Biochemist: A phenylalanine sits on one of the target's helices, its aromatic ring in a site dotted with charged side chains. What protein is this, and what faces it?

Structural biologist: It is a bacterial acetyltransferase of the GNAT family, and the binder is an antibody Fv. Every structure and every change in binding here is computed from modelled interfaces, not measured.

Biochemist: The target reads: MSNTARLTLSTPRLELVAATLEHICAEMEAPERLASLLNAQVEPGWPPGEYDRDAMEFFRERLQENRRESVGWYSWYAIQRASPVNPSILIGAGGYFGPPNETGEVEIGFSVMPGWQRLGYATEIAHALIEHAFADMRVKTVIAHAACGNVASRNVLEKCGFREVERDDSPDTRCFEIRRSEP

The starting Fv reads: VH: EVQLVESGAEVKKPGSSVKVSCMASGGSINDYAFSWVRQAPGQGLEWMGGILAKYLLTNYAQKFQGRVTITADASTSTVYMELSSLRSEDTAVYYCARSPNELATLDDVKGMGVWGQGTTVTVSS VL: QSALTQPASLSGSPGQSITISCSGSSSDDGDLDSVSWYQQHPGKAPKLIIYDDSKRPSGVSDRLSGSKSGTTASLTISGLQAEDEADYYCSSKEALLRFVFGGGTKLTVL

Here is the predicted structure of the unmutated complex.
């Protein structure tokens, strides 16, 4: 019951909840502990695709190092809100790989559980993350990476207004960006 | 009731640029998206580009990428479209139009509900 | 790139119903997204008559209705009247801040 401020973003179908250290630790321990903290169902096979164990360890380390002001610049849980016929359910994750850097750049990522794909949820998550990022005046550019063969992710990024850019640290991955128009 | 008031007609020479303005009466432009749409004589509507003024996010039709620039000035409630390297086929009426902020609503994009009166741009030598 | 296909012209008699089609490319395997329809009388700016596939703005007659199935959208005008004589354009959303128009349909009421 204790009133701890949860950082959330609302979309038409989703509640996005910023992960805290407690969430990540519970998630890494057992899915039912995460389900209890989120008050939402967590289906077998969590976590989805690119949101894997390595990603959770990265977020845990960053949130351990950090003061509370870093919450909201890492992982976010995407929860489909309950309706009269369905309970709340965790359908995916999205978020950032840290706060804006010295040039005003943030990177986003997102993953949707297989049973929830191709229903527009990835686009909905991405839109929320883009708007939230650009509401911070430090942010000049949002970037994302997609594997060359990942047509679904590339289509979502293009639909969200990203453009592919040259930034090759890996020949198998392409970088995409959306930038503020300048005064 | 909001109105979009565009700048007056222009006559331009090939190779020059034109900048058309669109002033929104009765409200802030920061809560909306704005599009520029043109119509050549006897032809259909052609979407050129758009801006979400609050964040200065833009997108352009591929045909116009590199020639069109859309900007906004919230202090004057005005959106601008500049088209460079003009040719005779750019002779058209240029409309501005207002639509909802797409980032805030994913399931209900209400289209372009408010239109300016149109600005005639004539490109001739 | 992707273009929306509409018939160039249609005609009908007063009191009839007509349907204007709007088709996207099926080769992209993409359904039309957020279809809108615009009516344009000669010398006037376009007017939004249908948005979000089937919704009508306030003040638009219920004689006008929109529907969408996959890559095809339709505007139906029932009980045709002389004032319905106009050009009609469909539009769909391609991406954030990006739309595409159909080529337009000239509707004549005879």
């Amino acid at each position: 019951m204790s009133n701890t401020a949860r950082l959330t973003l609302s979309t038409p179908r989703l509640e996005l909840v910023a992960a805290t250290l407690e969430h990540i630790c519970a998630e890494m321990e057992a899915p039912e502990r995460l389900a209890s903290l989120l008050n939402a169902q967590v289906e077998p096979g969590w976590p989805p695709g690119e949101y894997d164990r390595d990603a959770m360890e990265f977020f845990r380390e960053r949130l351990q190092e950090n003061r509370r002001e870093s919450v909201g610049w890492y992982s976010w849980y995407a929860i489909q809100r309950a309706s009269p016929v369905n309970p709340s359910i965790l359908i995916g994750a999205g978020g950032y790989f840290g706060p804006p850097n010295e040039t005003g750049e943030v990177e986003i990522g997102f993953s949707v559980m297989p049973g929830w794909q191709r229903l527009g949820y990835a686009t909905e998550i991405a839109h929320a993350l883009i708007e939230h990022a650009f509401a911070d005046m430090r942010v000049k550019t949002v970037i994302a990476h997609a594997a060359c063969g990942n047509v679904a992710s590339r289509n979502v990024l293009e639909k969200c207004g990203f453009r592919e850019v040259e930034r090759d640290d890996s020949p198998d991955t392409r970088c995409f960006e959306i930038r503020r128009s300048e005064p | 009731e909001v109105q979009l008031v565009e700048s007056g007609a222009e006559v331009k020479k090939p190779g020059s640029s034109v900048k058309v303005s669109c002033m929104a009466s009765g409200g802030s432009i920061n809560d909306y998206a704005f599009s520029w749409v043109r119509q050549a004589p006897g032809q259909g509507l052609e979407w050129m580009g758009g801006i979400l003024a609050k964040y200065l996010l833009t997108n352009y039709a591929q045909k116009f990428q590199g020639r069109v620039t859309i900007t906004a000035d919230a202090s004057t409630s005005t959106v601008y479209m500049e088209l460079s390297s003009l040719r005779s086929e750019d002779t058209a009426v240029y409309y501005c139009a207002r639509s909802p902020n797409e980032l805030a609503t994913l399931d209900d994009v209400k289209g372009m509900g408010v239109w300016g009166q149109g600005t005639t741009v004539t490109v001739s030598s | 790139q992707s273009a929306l296909t509409q018939p160039a012209s249609l005609s009908g008699s007063p009191g009839q119903s007509i349907t204007i089609s709007c088709s996207g490319s099926s080769s992209d395997d993409g359904d039309l997204d957020s279809v809108s329809w615009y009516q344009q009388h000669p010398g006037k700016a376009p007017k939004l008559i249908i948005y979000d596939d089937s919704k009508r703005p306030s003040g638009v007659s219920d004689r006008l209705s929109g529907s969408k199935s996959g890559t095809t959208a339709s505007l139906t005008i029932s009980g045709l009247q002389a004032e319905d004589e106009a050009d009609y354009y469909c539009s769909s959303k391609e991406a954030l801040l990006r739309f595409v128009f159909g080529g337009g349909t000239k509707l004549t009421v005879l």

Numbering runs sequentially along each chain, with binder residues marked VH or VL and target residues left unmarked. How does the Fv sit?

Structural biologist: The phenylalanine is F134, and VH Y55 and VH L57 of CDR-H2 lie against it. CDR-H3 covers H127 and E131 on the same helix, while CDR-L3 reaches K159 and C160 on another. This design is our first incumbent, the best so far, on which each variant is built.

Biochemist: Does the variant with VH L106H and VL L96Y gain or lose predicted affinity against the incumbent?

Structural biologist: It is predicted to lose a great deal. VH L106 in CDR-H3 rests against P12, E124 and H127, while VL L96 in CDR-L3 touches C160 and bonds backbone to backbone with K159. Both leucines give way to more polar rings, which may fit poorly, but the variant has no reliable pose to inspect and neither swap can be singled out.

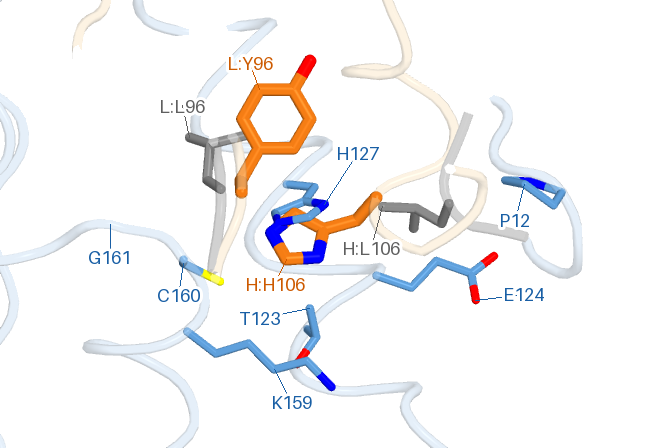
VH L106H and VL L96Y laid onto the earlier pose near P12, H127, K159 and C160, with old side chains gray, new ones orange and target residues blue. Here and below, any dashes link polar atoms that lie close in one sampled model; the text goes by what most predictions agree on, which may be fewer bonds.

Biochemist: Would VH N101Y hurt how the binder sticks in the model?

Structural biologist: Yes, it's predicted to hurt badly. This CDR-H3 asparagine hydrogen-bonds to E131. Tyrosine can donate a hydrogen bond too, but from the end of a much larger side chain, so crowding is plausible. The model cannot place this variant with confidence.

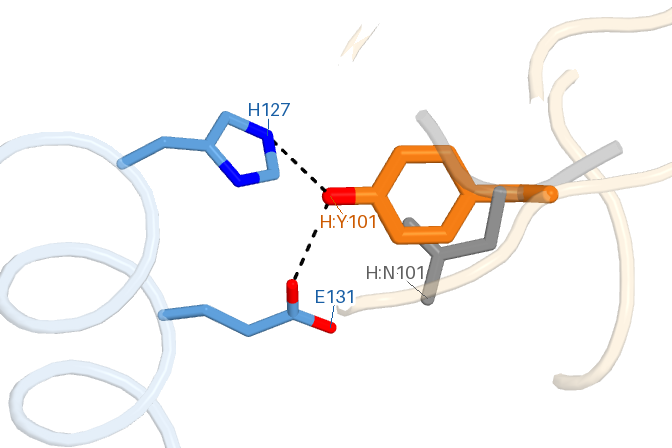
VH N101Y with target residues H127 and E131.

Biochemist: Is the variant with VH Y55E and VH L56T expected to bind less well than the incumbent?

Structural biologist: Yes, far less well, by prediction. VH Y55 lies across E131, F134 and A135 and hydrogen-bonds to E131, while VH L56 meets S181 through backbone bonding and close contact. No dependable pose emerges. A glutamate beside E131 could be repelled, though the threonine may contribute as well.

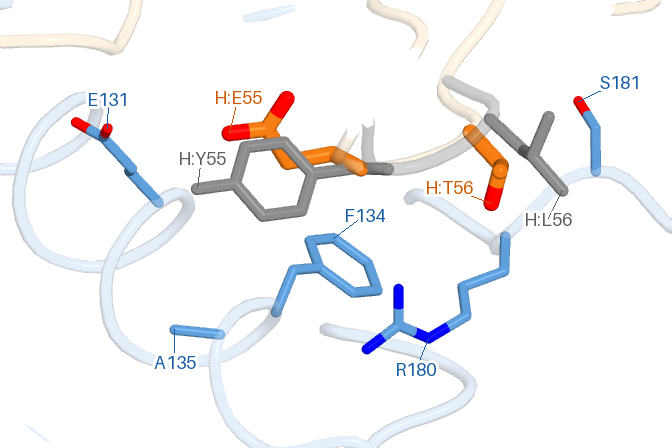
VH Y55E and VH L56T with target residues E131, F134, A135, R180 and S181.

Biochemist: How would you describe the impact of VL D33E with VL E94F on predicted binding?

Structural biologist: Strongly negative, most likely. These acidic residues, in CDR-L1 and CDR-L3, only graze K159, and such light contacts don't explain why the pose becomes uncertain. Removing a negative charge near the lysine is one possibility, and disturbing the loops is another.

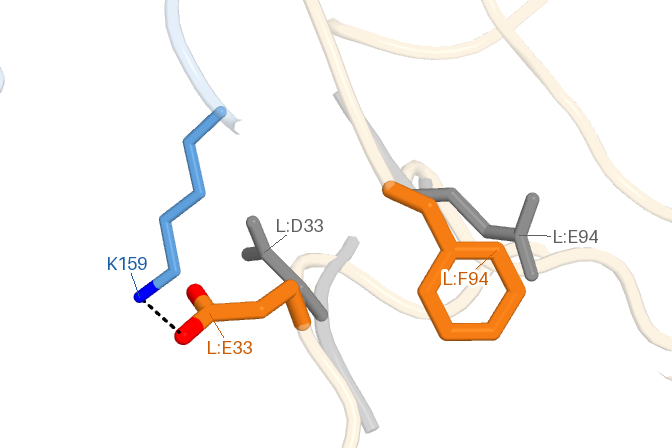
VL D33E and VL E94F with target residue K159.

Biochemist: With VH L57Y and VL E94Q, does the modelled binder become less sticky?

Structural biologist: Yes, much less sticky in the prediction, with no trustworthy pose. VH L57 nestles against F134, I178 and R180, where a tyrosine may be too large or too polar. The glutamine also removes the charge of VL E94 near K159, so either swap could be responsible.

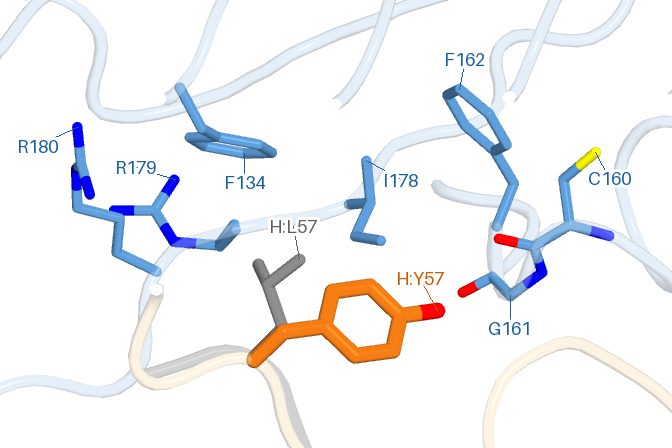
VH L57Y laid onto the earlier pose, with target residues including F134, I178 and R180.

Biochemist: Does pairing VH N59I with VH L103E gain or lose affinity in the model?

Structural biologist: It loses heavily, and the computed placement is unreliable. VH N59 in CDR-H2 only brushes G161 and R163, whereas VH L103 in CDR-H3 leans on H127 and E131. I suspect the new acid next to E131, but the swaps aren't separated.

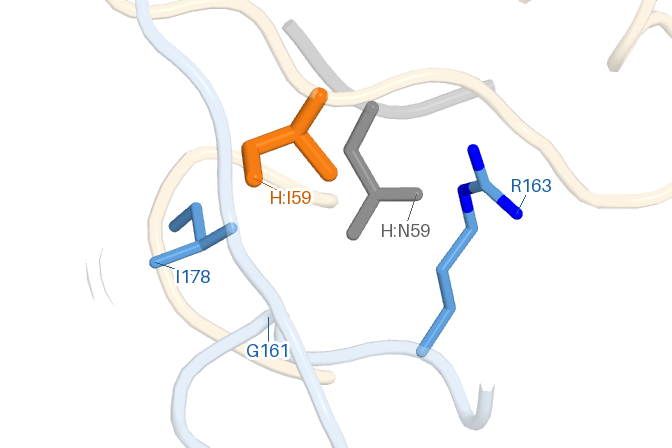
VH N59I with target residues G161, R163 and I178.

Biochemist: Would VH L106E with VL L96F hurt predicted binding?

Structural biologist: Yes, it should hurt severely, and no convincing pose is found. The glutamate replaces a leucine that touches the acidic E124. The phenylalanine stays hydrophobic but brings more bulk beside C160. Both variants that change this pair of leucines fare poorly, without revealing which leucine matters more.

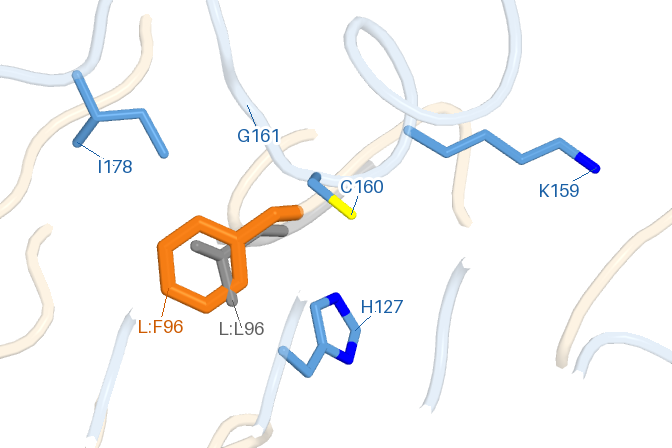
VL L96F with target residues including K159, C160 and G161.

Biochemist: Does the VL D33H variant bind less well than the incumbent in the prediction?

Structural biologist: Yes, it is computed to bind far less well. The aspartate only skims K159, yet with histidine the model cannot settle the complex. Charge alone may not be the reason, since the earlier variant with glutamate here also does badly, albeit with a second swap. The contacts leave this unexplained.

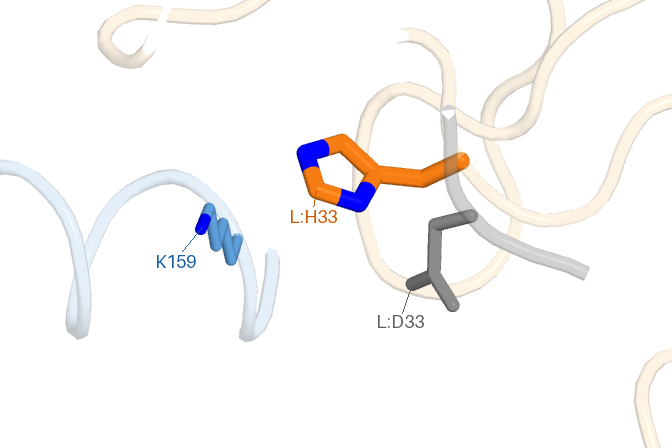
VL D33H with target residue K159.

Biochemist: How would you describe the modelled impact of VH K110I?

Structural biologist: Strongly positive, most likely, and this variant becomes the incumbent. Neither the lysine nor the isoleucine keeps up contact with the target, but the rest of CDR-H3 changes its grip. VH L106 gains contact with I130 and E131, and VH D107 gains a hydrogen bond to H127. Meanwhile VH N101 gives up its bond to E131, and VH L103 leaves H127 and E131. I infer that the branched, uncharged side chain favors a loop shape that seats VH L106 better on the helix.

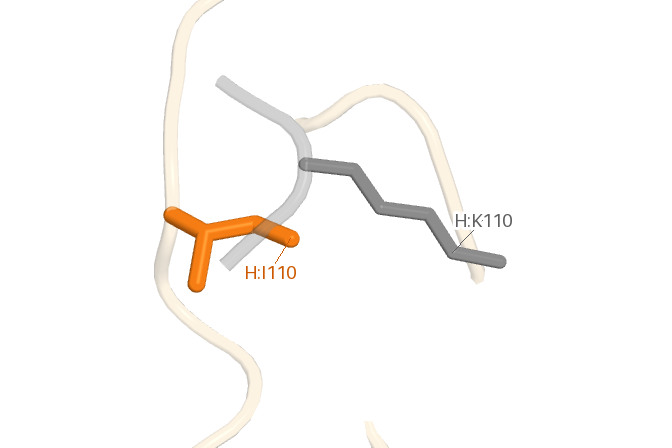
VH K110I, with the old binder laid onto the new pose and no target residue close enough to draw.

Biochemist: Add VH A104K and VH V109I. Does the binder become less sticky in the model?

Structural biologist: No, it is predicted to become stickier, so both swaps join VH K110I in a new incumbent. Both lie in CDR-H3. VH 104 only grazes E131 before and after, and VH 109 makes no lasting contact, so the contacts don't explain the gain. Lysine might be drawn to the nearby acid, or isoleucine might firm up the loop, but neither is tested alone.

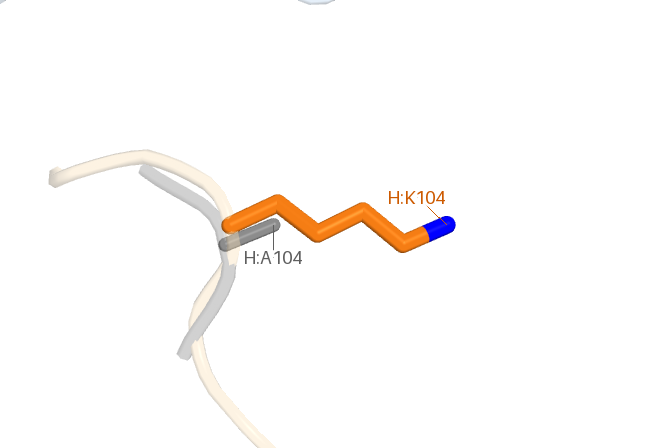
VH A104K, with no target residue close enough to draw.

Biochemist: Does the variant with VH Y55R and VL A95N gain or lose computed affinity?

Structural biologist: It is predicted to lose sharply, and its pose is in doubt. In the incumbent, VH Y55 keeps its earlier contacts and also makes a backbone hydrogen bond to R180. Arginine might complement E131, but it would bring charge up against F134 and close to R180. Asparagine also enlarges VL A95, which sits against K159, so the cause remains open.

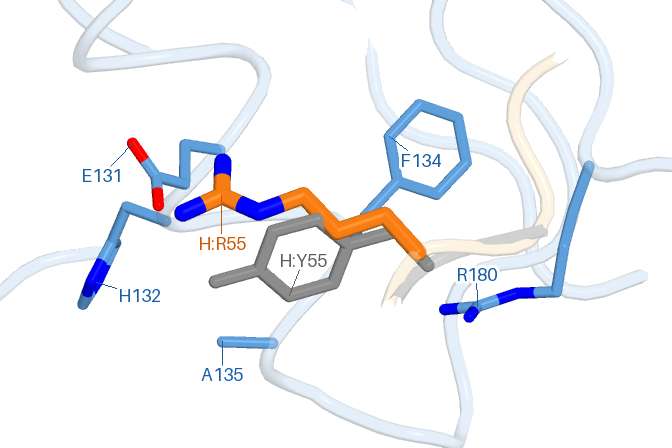
VH Y55R laid onto the earlier pose, with target residues including E131, F134 and R180.

Biochemist: Would VH D107L with VL A95W hurt how it is expected to stick?

Structural biologist: Yes, it's predicted to hurt a lot. VH D107 touches P12 and H127 and hydrogen-bonds to the histidine, which a leucine side chain cannot do. Tryptophan demands far more room than alanine beside K159. Either could explain why the model finds no secure placement.

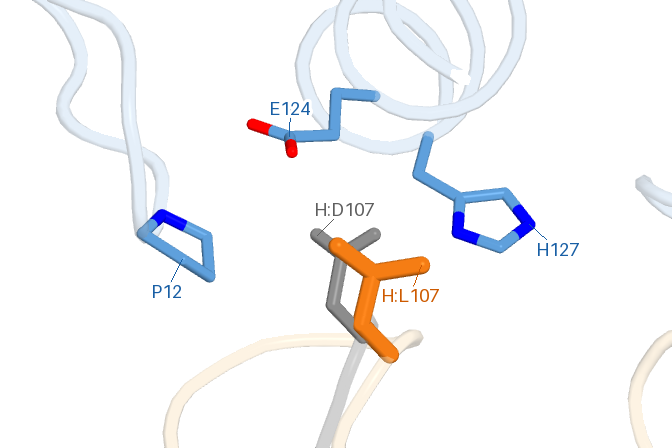
VH D107L with target residues P12, E124 and H127.

Biochemist: Is the VH T58P variant predicted to bind less well than the incumbent?

Structural biologist: Yes, the model has it binding less well. The CDR-H2 threonine just brushes S181, and proline presses closer. VH Q65 gains contact with R163, and VH I70 gains a backbone hydrogen bond to S181, while VH L56 loses one. Proline restricts the backbone and lacks an amide hydrogen, which may strain the loop. The added contacts evidently don't compensate.

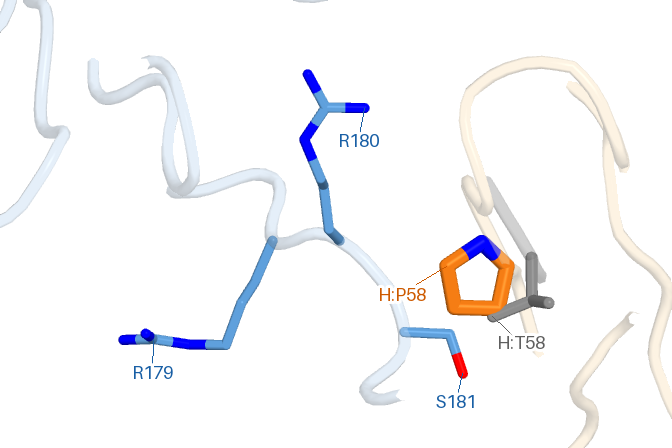
VH T58P with target residues R179, R180 and S181.

Biochemist: What impact on predicted binding would you expect from VH D107N?

Structural biologist: Negative, most likely. Asparagine retains the contacts with P12 and H127, including the hydrogen bond, and even reaches E124. With the shape nearly unchanged, I infer that the negative charge matters, perhaps because a carboxylate is the stronger partner for histidine. That also fits the earlier variant with leucine here.

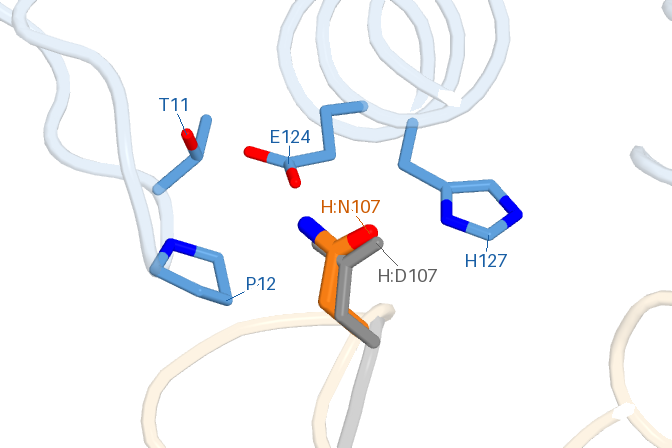
VH D107N with target residues T11, P12, E124 and H127.

Biochemist: With VH L106S, does the modelled binder become less sticky?

Structural biologist: Yes, it is predicted to be far less sticky. The leucine covers H127, I130 and E131 and makes a backbone hydrogen bond to E131, whereas serine touches only P12. The pose shifts, and VH L103 takes over the contacts with those helix residues. VH D107 loses its hold on P12 and its bond to H127, and VH Y55 loses its backbone bond to R180. This lone swap suggests that hydrophobic bulk at VH 106 anchors the arrangement, consistent with the histidine and glutamate variants.

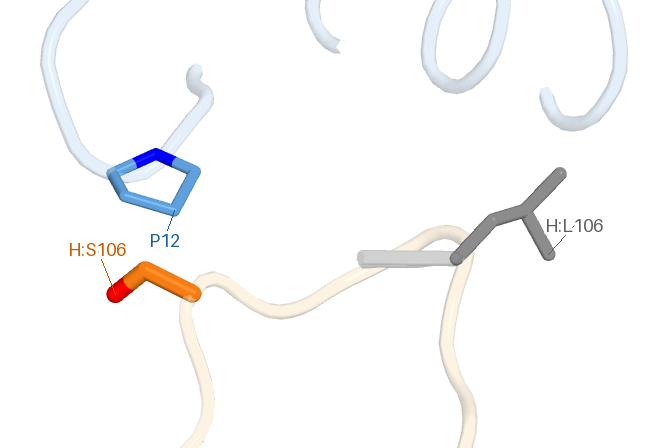
VH L106S near target residue P12, with the old binder laid onto the new pose.

Biochemist: Does the VH Y55L variant gain or lose affinity in the prediction?

Structural biologist: Neither; predicted affinity is roughly conserved, and the incumbent stays. Leucine still lies against E131 and F134 and keeps the backbone bond to R180. The hydrogen bond to E131 and the contact with A135 disappear, as does a backbone bond from VH L56 to S181. Nonpolar coverage therefore seems to matter more here than tyrosine's hydroxyl.

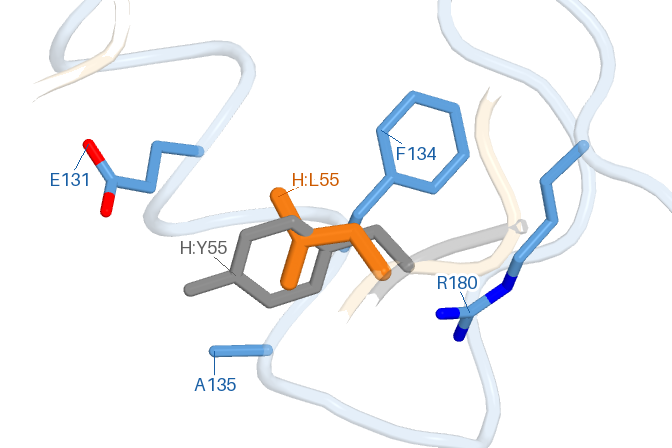
VH Y55L with target residues E131, F134, A135 and R180.

Biochemist: Would VH Y55K with VH L56Y hurt binding in the model?

Structural biologist: Yes, it's predicted to hurt greatly. Lysine gives up the contacts with E131, F134 and A135 and only grazes R180. Tyrosine at VH 56 keeps the backbone pairing with S181 but loses a further bond to it, and lies against R180 instead of P183. The swaps aren't separated, though every variant with a charge at VH 55 fares poorly while leucine is tolerated.

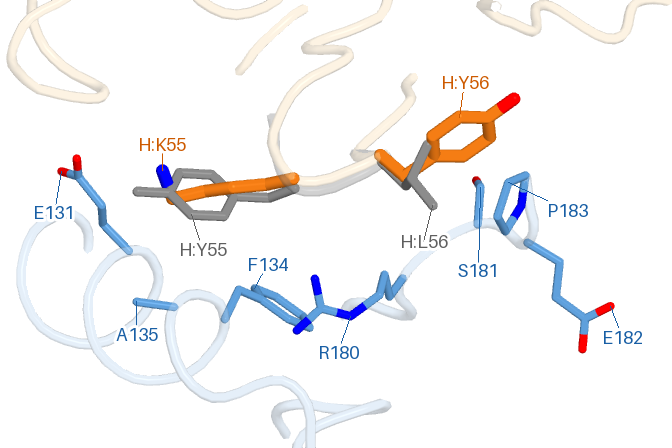
VH Y55K and VH L56Y with target residues including E131, F134, R180, S181 and P183.

Biochemist: Which design comes out best overall?

Structural biologist: The incumbent carrying VH A104K, VH V109I and VH K110I. It is predicted to bind far better than the start, with a confidently modelled interface.

Its sequence is: VH: EVQLVESGAEVKKPGSSVKVSCMASGGSINDYAFSWVRQAPGQGLEWMGGILAKYLLTNYAQKFQGRVTITADASTSTVYMELSSLRSEDTAVYYCARSPNELKTLDDIIGMGVWGQGTTVTVSS VL: QSALTQPASLSGSPGQSITISCSGSSSDDGDLDSVSWYQQHPGKAPKLIIYDDSKRPSGVSDRLSGSKSGTTASLTISGLQAEDEADYYCSSKEALLRFVFGGGTKLTVL

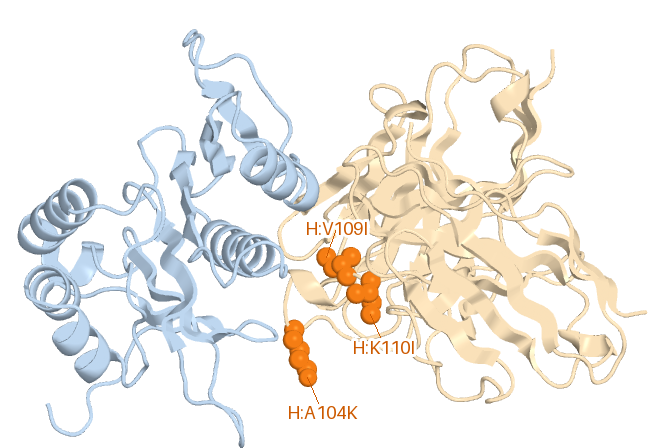
The whole final complex, with the target pale blue, the binder pale orange and side chains that differ from the start as orange spheres.

Biochemist: So what does this target want from a binder?

Structural biologist: The predictions favor nonpolar cover along the helix from H127 to A135: leucine at VH 106 against I130 and its neighbors, and tyrosine or leucine at VH 55 against F134, with VH L57 alongside. They prefer aspartate at VH 107 facing H127. Backbone hydrogen bonds hold the edges, VH L56 with S181 and VL L96 with K159, beside the small VL A95. Away from direct contact, they favor isoleucine over lysine at VH 110, together with the pair VH K104 and VH I109.

They argue against serine at VH 106, removing the charge at VH 107, proline at VH 58 and, in the starting design, tyrosine at VH 101 or histidine at VL 33. Charge at VH 55 and larger side chains at VL 95 and VL 96 also look unfavorable, though that evidence comes only from paired swaps.